# Side-chain swaps in a nanobody against a nuclear transport factor 2 family protein

The surface this nanobody covers is a helical patch on a nuclear transport factor 2 family protein from Piscirickettsiaceae, with hydrophobic side chains next to charged and polar ones. All structures and outcomes here come from computation, not measurement.

Target sequence: MANHQRALNDYVSLYETMNLGDLGHLERFFASNARFKDPFNDVQGLDKIQRVFENMFSDLDYPTFSVDEAYLNDDIAYLKWRFNAQLKGKQILIVGLSRVVFNDQGLVSEHIDYWDASEQFYMKLPIIGAVLRFVQRKVSAS

Starting nanobody: EVQLVESGGGVVQPGGSLRLSCVASRIFFIIKHAAWYRQTPGNQRDWLATILSNGQTGYADSVKGRFTVSRDNAKNTVYLQMNSLRPEDTALYYCRDREDGYWGQGTLVTVSS

Co-folded model of the target and the binder:
Amino acid sequence: MANHQRALNDYVSLYETMNLGDLGHLERFFASNARFKDPFNDVQGLDKIQRVFENMFSDLDYPTFSVDEAYLNDDIAYLKWRFNAQLKGKQILIVGLSRVVFNDQGLVSEHIDYWDASEQFYMKLPIIGAVLRFVQRKVSAS
Amino acid sequence: EVQLVESGGGVVQPGGSLRLSCVASRIFFIIKHAAWYRQTPGNQRDWLATILSNGQTGYADSVKGRFTVSRDNAKNTVYLQMNSLRPEDTALYYCRDREDGYWGQGTLVTVSS
């Protein structure tokens, strides 16, 4: 049985130090048919997962992750993180949680992000953000 | 069907240099993110280098400092400059489009005295 705590530590280190060189070696971290889902993506396979991260580096300036909390129960980990980047000069800050499943070889077989795309990304865009803030005011208790 | 076309392979002595080129088979296909791989018989393709549409690059440790990936967007061409070649660099070299996943047929590089 693989050491899932070591696998988690390595995965956290990947996230906090990621660069383009790491993206060529994702087989060290992900199962070949791993599923990766976030508010923008739901893909399966190493090739598509690599593309998600390549697009991140291409589309955003200075993308960085900080993992604040990591909890492991058997083969399932929960990570709480902050993501910082810039998009066309605007600061993007995303606080999220990931559910990560490791297989018997200590490779990630599933990674699903849970974070509020409306508040943390879409509301920061011009026009779309104004619409969302309007709707939010109509349904808010305050 | 779009294919990428590699060229520039050949036979060189150890310590020599080669420059590989990669173009698309269709004139309307724009190469965005691209990567170079190599393959020896009986083995999987090994990733060597990536270049993003914005020019950012990343390298495998085995070639860092010796190989340089670059692009000329006006010619829709991606290059791999290989310097200080070693016999273990002998392989079939592939260019791959990272957005749509198209491969080339490969260009052979042989490093021998």
């Amino acid at each position: 049985m693989a050491n899932h705590q070591r696998a988690l530590n390595d995965y956290v280190s990947l996230y906090e130090t990621m660069n383009l060189g790491d993206l060529g070696h994702l087989e060290r971290f992900f199962a070949s048919n791993a599923r990766f889902k976030d508010p923008f993506n739901d893909v399966q396979g190493l090739d598509k997962i690599q593309r998600v991260f390549e697009n991140m580096f291409s589309d955003l300036d200075y993308p960085t992750f900080s993992v604040d909390e990591a909890y492991l129960n058997d083969d399932i980990a929960y990570l709480k993180w902050r993501f910082n980047a810039q998009l066309k000069g605007k600061q993007i800050l995303i606080v999220g949680l990931s559910r990560v499943v490791f297989n018997d070889q200590g490779l990630v077989s599933e990674h699903i992000d849970y974070w509020d795309a409306s508040e943390q990304f879409y509301m920061k865009l011009p026009i779309i953000g104004a619409v969302l803030r309007f709707v939010q005011r109509k349904v808010s208790a305050s | 069907e779009v294919q990428l076309v590699e060229s520039g392979g050949g036979v060189v002595q150890p310590g020599g240099s080669l420059r590989l080129s990669c173009v698309a088979s269709r004139i309307f296909f724009i190469i965005k993110h691209a990567a170079w791989y190599r393959q020896t018989p009986g083995n999987q393709r090994d990733w060597l280098a990536t270049i993003l549409s914005n020019g950012q690059t990343g390298y495998a440790d085995s070639v860092k400092g010796r190989f340089t990936v670059s692009r000329d967007n006006a010619k829709n061409t991606v290059y791999l400059q290989m310097n200080s070649l070693r016999p273990e660099d002998t392989a079939l070299y592939y260019c791959r489009d990272r957005e749509d996943g198209y491969w080339g047929q490969g260009t052979l590089v042989t490093v021998s005295s």

Numbering runs sequentially along each chain, without an antibody scheme. At the start, the binder's framework W47 rests against target G21, G24 and H25, and L52 in CDR2 sits among target L20, E54, F57 and S58. H33 in CDR1 hydrogen-bonds to target N55, while CDR3 faces target D47, Q50, R51 and E54. Each candidate is built on the working design, the best so far, and replaces it only if predicted to bind better.

## Candidate 1: S53V + R98K

For the S53V + R98K variant, the predicted strength of binding shrinks. Valine cannot make the hydrogen bond from S53 to target S58, and lysine keeps the charge but not the branched head with which R98 bridges target D47 and E54. No reliable pose emerges, so either swap could be responsible.

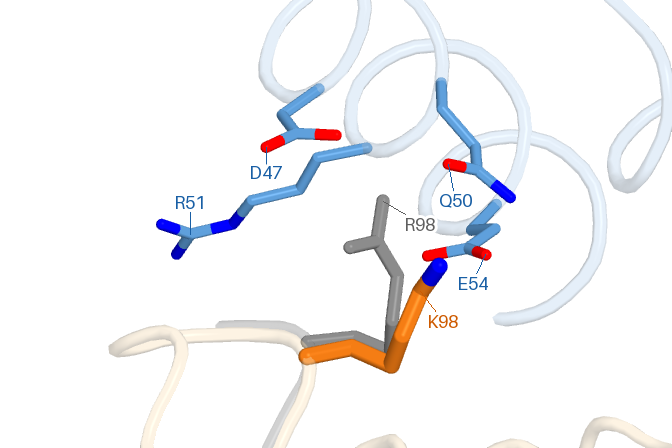
R98K beside target D47, Q50, R51 and E54, with the old side chain gray, the new one orange and target residues blue. In every panel, a dashed line is a polar contact in that particular model; the text follows the consensus of the predictions, so the two can differ.

## Candidate 2: G58D + R98Q

Against the target, the G58D + R98Q form is predicted to perform far worse than the working design. Glutamine cannot form the salt bridges of R98, and aspartate puts a charge where G58 in CDR2 grazes target L20 and G21. Both are plausible costs, though the variant's placement is uncertain.

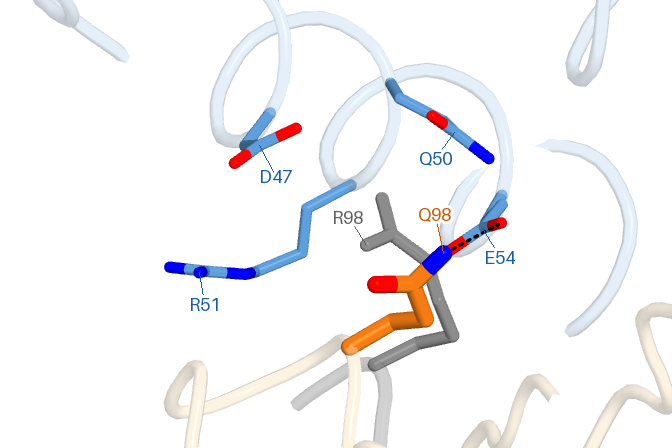
R98Q with target D47, Q50, R51 and E54.

## Candidate 3: R98Q + E99A

R98Q + E99A weakens predicted binding. The binder again loses a positive charge facing target D47 and E54. E99 bonds to target R51 through its own backbone, which alanine could also do, but the model is too uncertain to show whether it does.

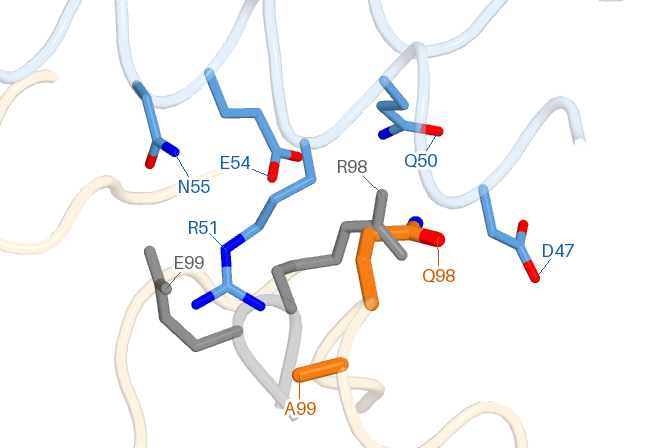
R98Q + E99A with target D47, Q50, R51, E54 and N55.

## Candidate 4: Q56I + G58M

Under Q56I + G58M, the computed affinity moves sharply downward. Q56 in CDR2 hydrogen-bonds to the backbone of target F57, and isoleucine has no polar side chain to offer. Methionine may also crowd target L20 and G21, although there is no dependable pose to check.

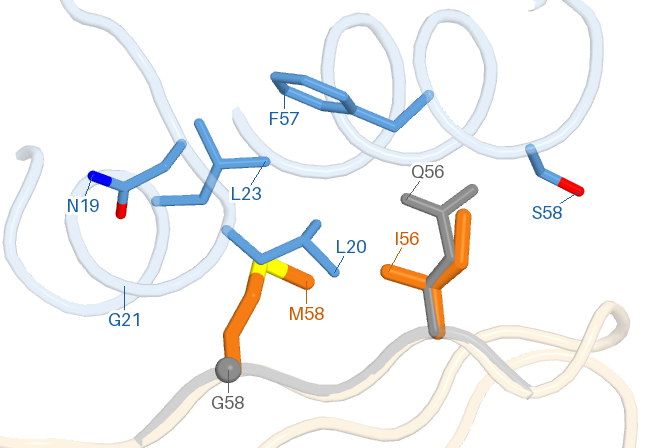
Q56I + G58M laid onto the earlier design's pose, near target L20, G21, F57 and S58.

## Candidate 5: N54D + T57H

Variant N54D + T57H has lower predicted affinity than the working design. N54 bonds to the backbone of target S58, and aspartate lacks its hydrogen-bond donor. Histidine adds bulk where T57 only brushes target L20. Without a trustworthy pose, the cause stays open.

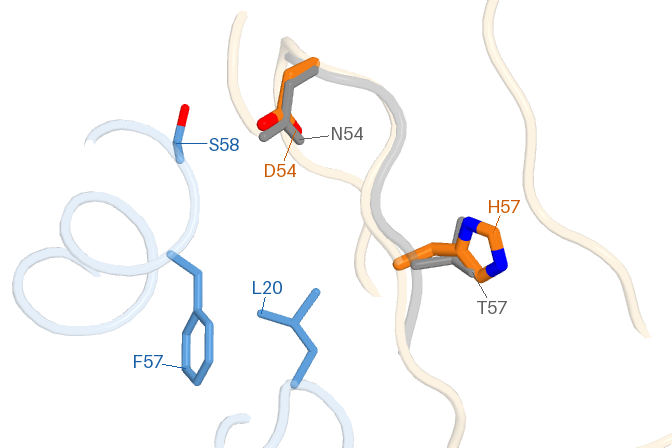
N54D + T57H with target L20, F57 and S58.

## Candidate 6: G58A + D100A

With G58A + D100A, the predicted strength of binding grows substantially, and this becomes the working design. The new methyl of A58 packs against target L20, which glycine hardly reaches. Position 100 in CDR3 has no lasting target contact before or after.

Elsewhere, K32 gains a hydrogen bond to target N55. R98 gives up target E54 and its bond to the backbone of target D47, instead packing against D47 and bonding to target Q50. The added hydrophobic contact at A58 is an attractive explanation, but D100A could help indirectly through CDR3.

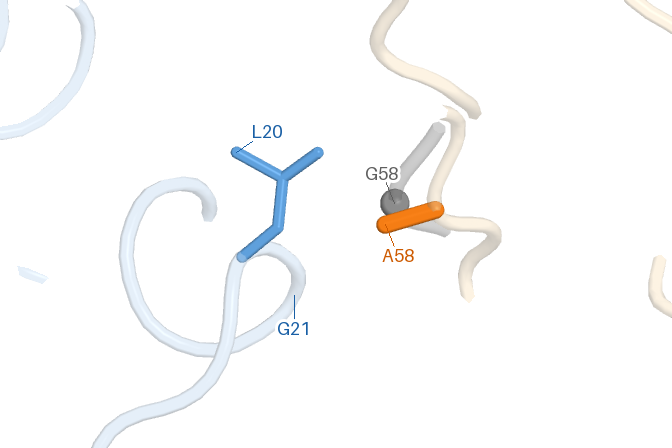
G58A with target L20 and G21.

## Candidate 7: S53D + R96K

The S53D + R96K form performs better than the working design in the prediction, so both swaps carry forward. S53 by now only skims target S58, whereas aspartate, a good acceptor, hydrogen-bonds to it. In CDR3, the salt bridge from R96 to target D47 fades to a glancing contact with lysine. The gain at 53 may outweigh that loss.

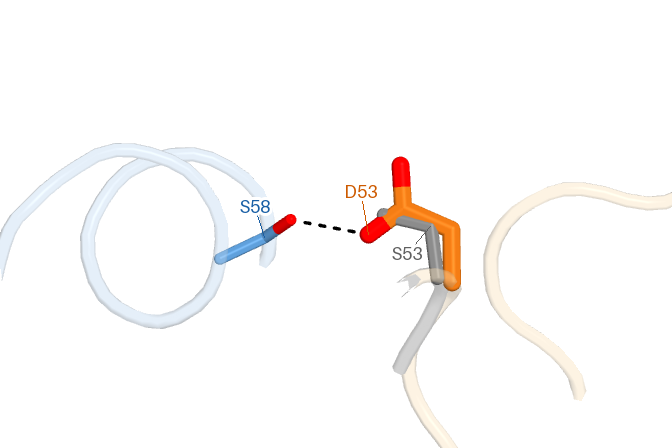
S53D with target S58.

## Candidate 8: Q56N + E99Y

Q56N + E99Y greatly weakens modelled binding. The shorter N56 still bonds to the backbone of target F57, and Y99 keeps the packing against target R51 while adding a backbone hydrogen bond. R98 stops packing against target D47 and R51, but other contacts form, so the size of the drop is not readily explained.

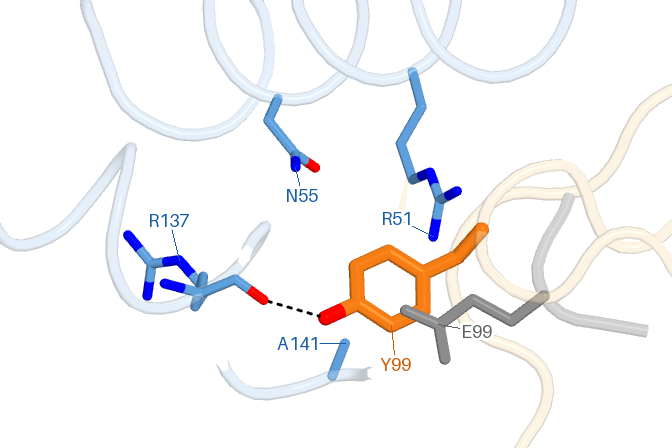
E99Y with target R51, N55, R137 and A141, the old binder laid onto the new pose.

## Candidate 9: Q56T + T57S

Under Q56T + T57S, the expected affinity falls steeply. T56 leans on target L20 in place of bonding to the backbone of target F57, perhaps because threonine lacks glutamine's reach. Binder position 57 stays marginal to the interface. CDR3 contacts also rearrange, so the cost need not be local.

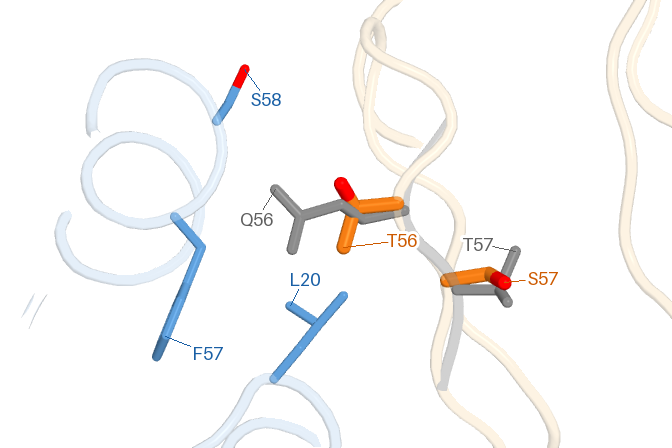
Q56T + T57S with target L20, F57 and S58.

## Candidate 10: K32P + E99W

Variant K32P + E99W comes out far below the working design in predicted affinity. Proline loses the hydrogen bond from K32 to target N55 and may distort CDR1. Tryptophan keeps the packing against target R51 and adds a backbone bond, which leaves the visible loss at position 32.

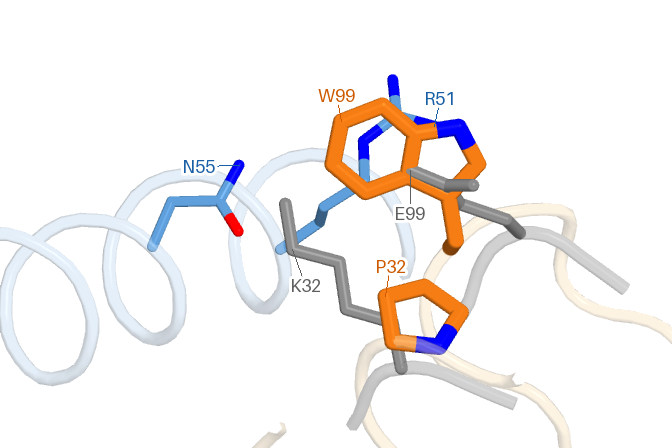
K32P + E99W with target R51 and N55.

## Candidate 11: L52G + N54Y

For L52G + N54Y, the computed strength of binding shrinks drastically. Glycine removes a side chain nestled among target L20, E54, F57 and S58, probably leaving a cavity. Tyrosine puts a large ring where N54 bonds to the target backbone. The variant cannot be placed reliably, and the two effects are not separated.

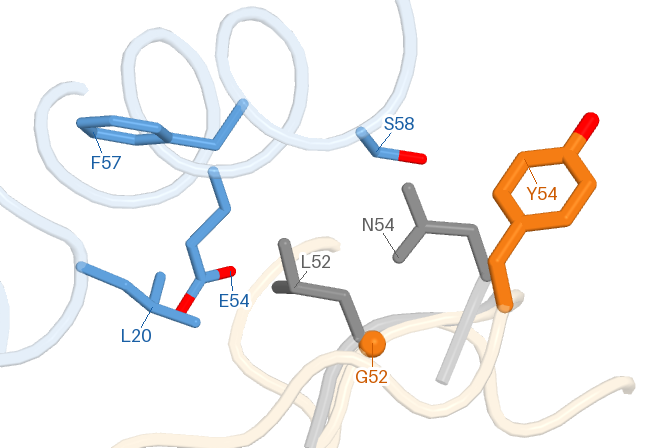
L52G + N54Y laid onto the earlier design's pose, with target L20, E54, F57 and S58.

## Candidate 12: H33Y + A58G

Against the target, the H33Y + A58G form is expected to perform far worse than the working design. Tyrosine preserves histidine's contacts with target E54 and N55 and adds packing against target N55 and S58. Glycine gives up the packing against target L20. This fits a useful role for the A58 methyl, though the larger ring at 33 may carry its own cost.

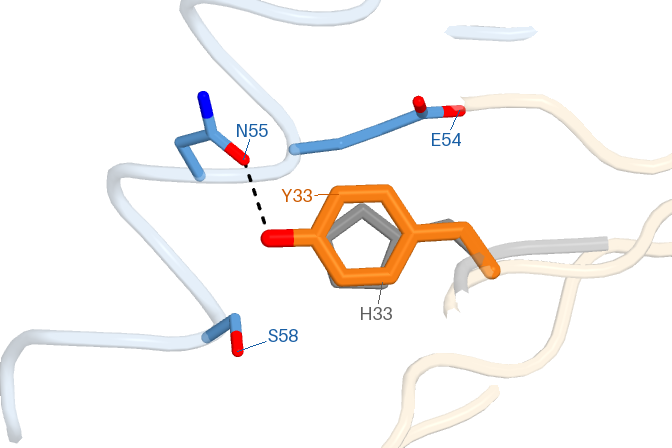
H33Y with target E54, N55 and S58.

## Candidate 13: R98T + E99W

R98T + E99W weakens binding in the model. In the working design, R98 packs along target D47, Q50 and R51 and forms salt bridges with target D47 and, once again, E54. Threonine offers only a hydrogen bond to target E54. New contacts, including W99 against target N55 and a K96 salt bridge to target D47, apparently do not compensate.

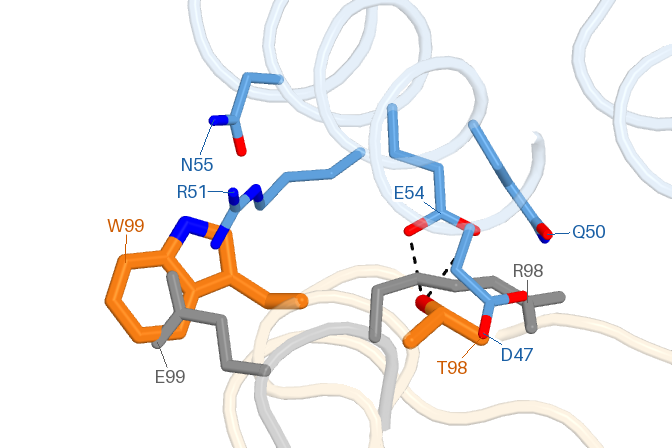
R98T + E99W with target D47, Q50, R51, E54 and N55.

## Candidate 14: K96R + R98S

Under K96R + R98S, predicted affinity moves upward, making this the working design. The restored R96 forms a salt bridge with target D47, which lysine scarcely touches. S98 gives up arginine's salt bridges but sits against target D47, bonding to its backbone and to target R51.

Binder D97 now pairs with target R51, H33 packs against the same residue, and T50 meets target L20. Removing a bulky positive side chain may let the loop engage that target arginine, though neither swap is tested alone.

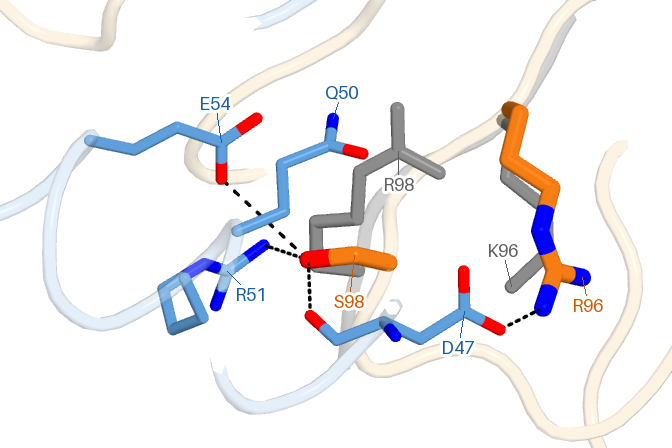
K96R + R98S with target D47, Q50, R51 and E54.

## Candidate 15: D53G + S98T

Variant D53G + S98T has much lower computed affinity than the working design. Glycine loses the hydrogen bond to target S58. T98 contacts target E54 in place of D47 and R51, and binder D97 and E99 both lose salt bridges to target R51. Threonine also turns to target E54 in candidate 13, suggesting that its extra methyl disfavors serine's arrangement.

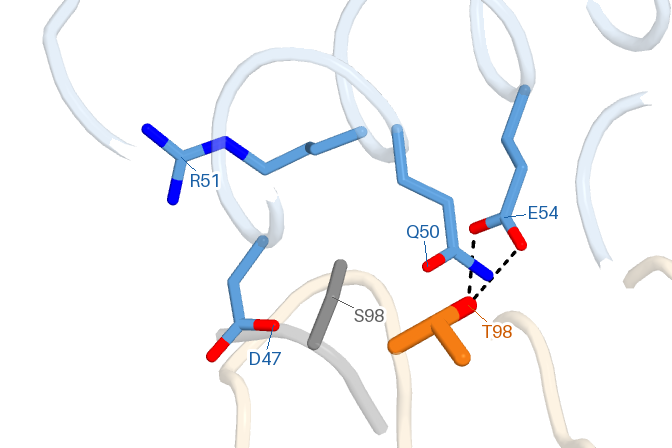
S98T with target D47, Q50, R51 and E54.

## Candidate 16: H33Y + D97Y

For H33Y + D97Y, the predicted strength of binding shrinks severely. Y33 still touches target E54 but loses histidine's contacts with target R51 and N55. Y97 finds no stable partner to replace aspartate's salt bridge with target R51, and S98 loses its grip on target D47. A new salt bridge from K32 to target D59 seems insufficient to offset these losses.

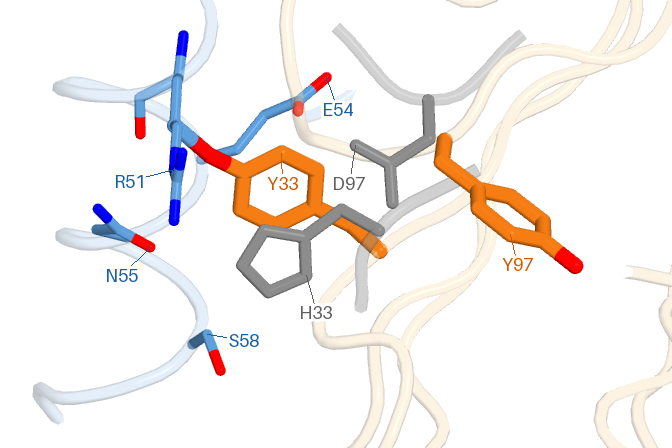
H33Y + D97Y with target R51, E54, N55 and S58.

## The final design

The best design is candidate 14, which differs from the start by S53D + G58A + R98S + D100A. It is predicted to bind far better than the starting nanobody, with a confidently modelled interface.

Final sequence: EVQLVESGGGVVQPGGSLRLSCVASRIFFIIKHAAWYRQTPGNQRDWLATILDNGQTAYADSVKGRFTVSRDNAKNTVYLQMNSLRPEDTALYYCRDSEAGYWGQGTLVTVSS

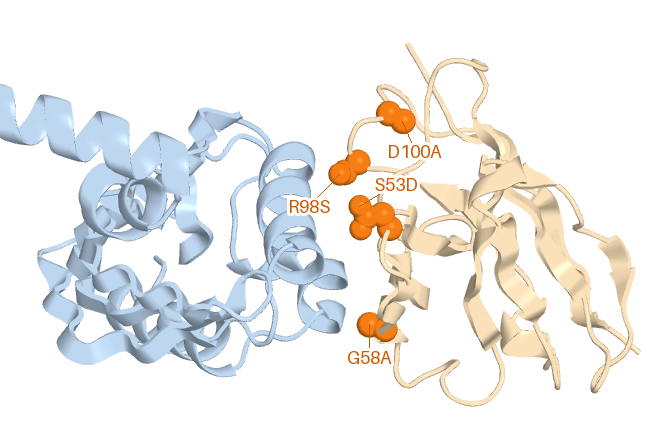
The whole final complex, with the target pale blue, the binder pale orange and side chains that differ from the start as orange spheres.

## What this target wants from a binder

Around target L20, the predictions favor compact packing from binder T50, L52 and A58, with W47 covering target G21, G24 and H25. Nearby they favor hydrogen-bonding side chains: K32 and H33 for target N55, D53 for target S58, and N54 and Q56 for the target backbone at S58 and F57.

The charged stretch is best matched by binder R96 opposite target D47, acidic D97 and E99 opposite target R51, and a small serine at 98. That serine is favored alongside R96, while candidates with lysine, glutamine or threonine at 98 all fall behind.

Because the swaps come in pairs, single-position preferences remain inferences. With that limit, the predictions argue against glycine at binder positions 52, 53 or 58, a long or charged residue at 58, proline at 32, replacing Q56, and tyrosine at 33, 54 or 97. Tyrosine or tryptophan at 99 is also disfavored, even where the variant gains contacts.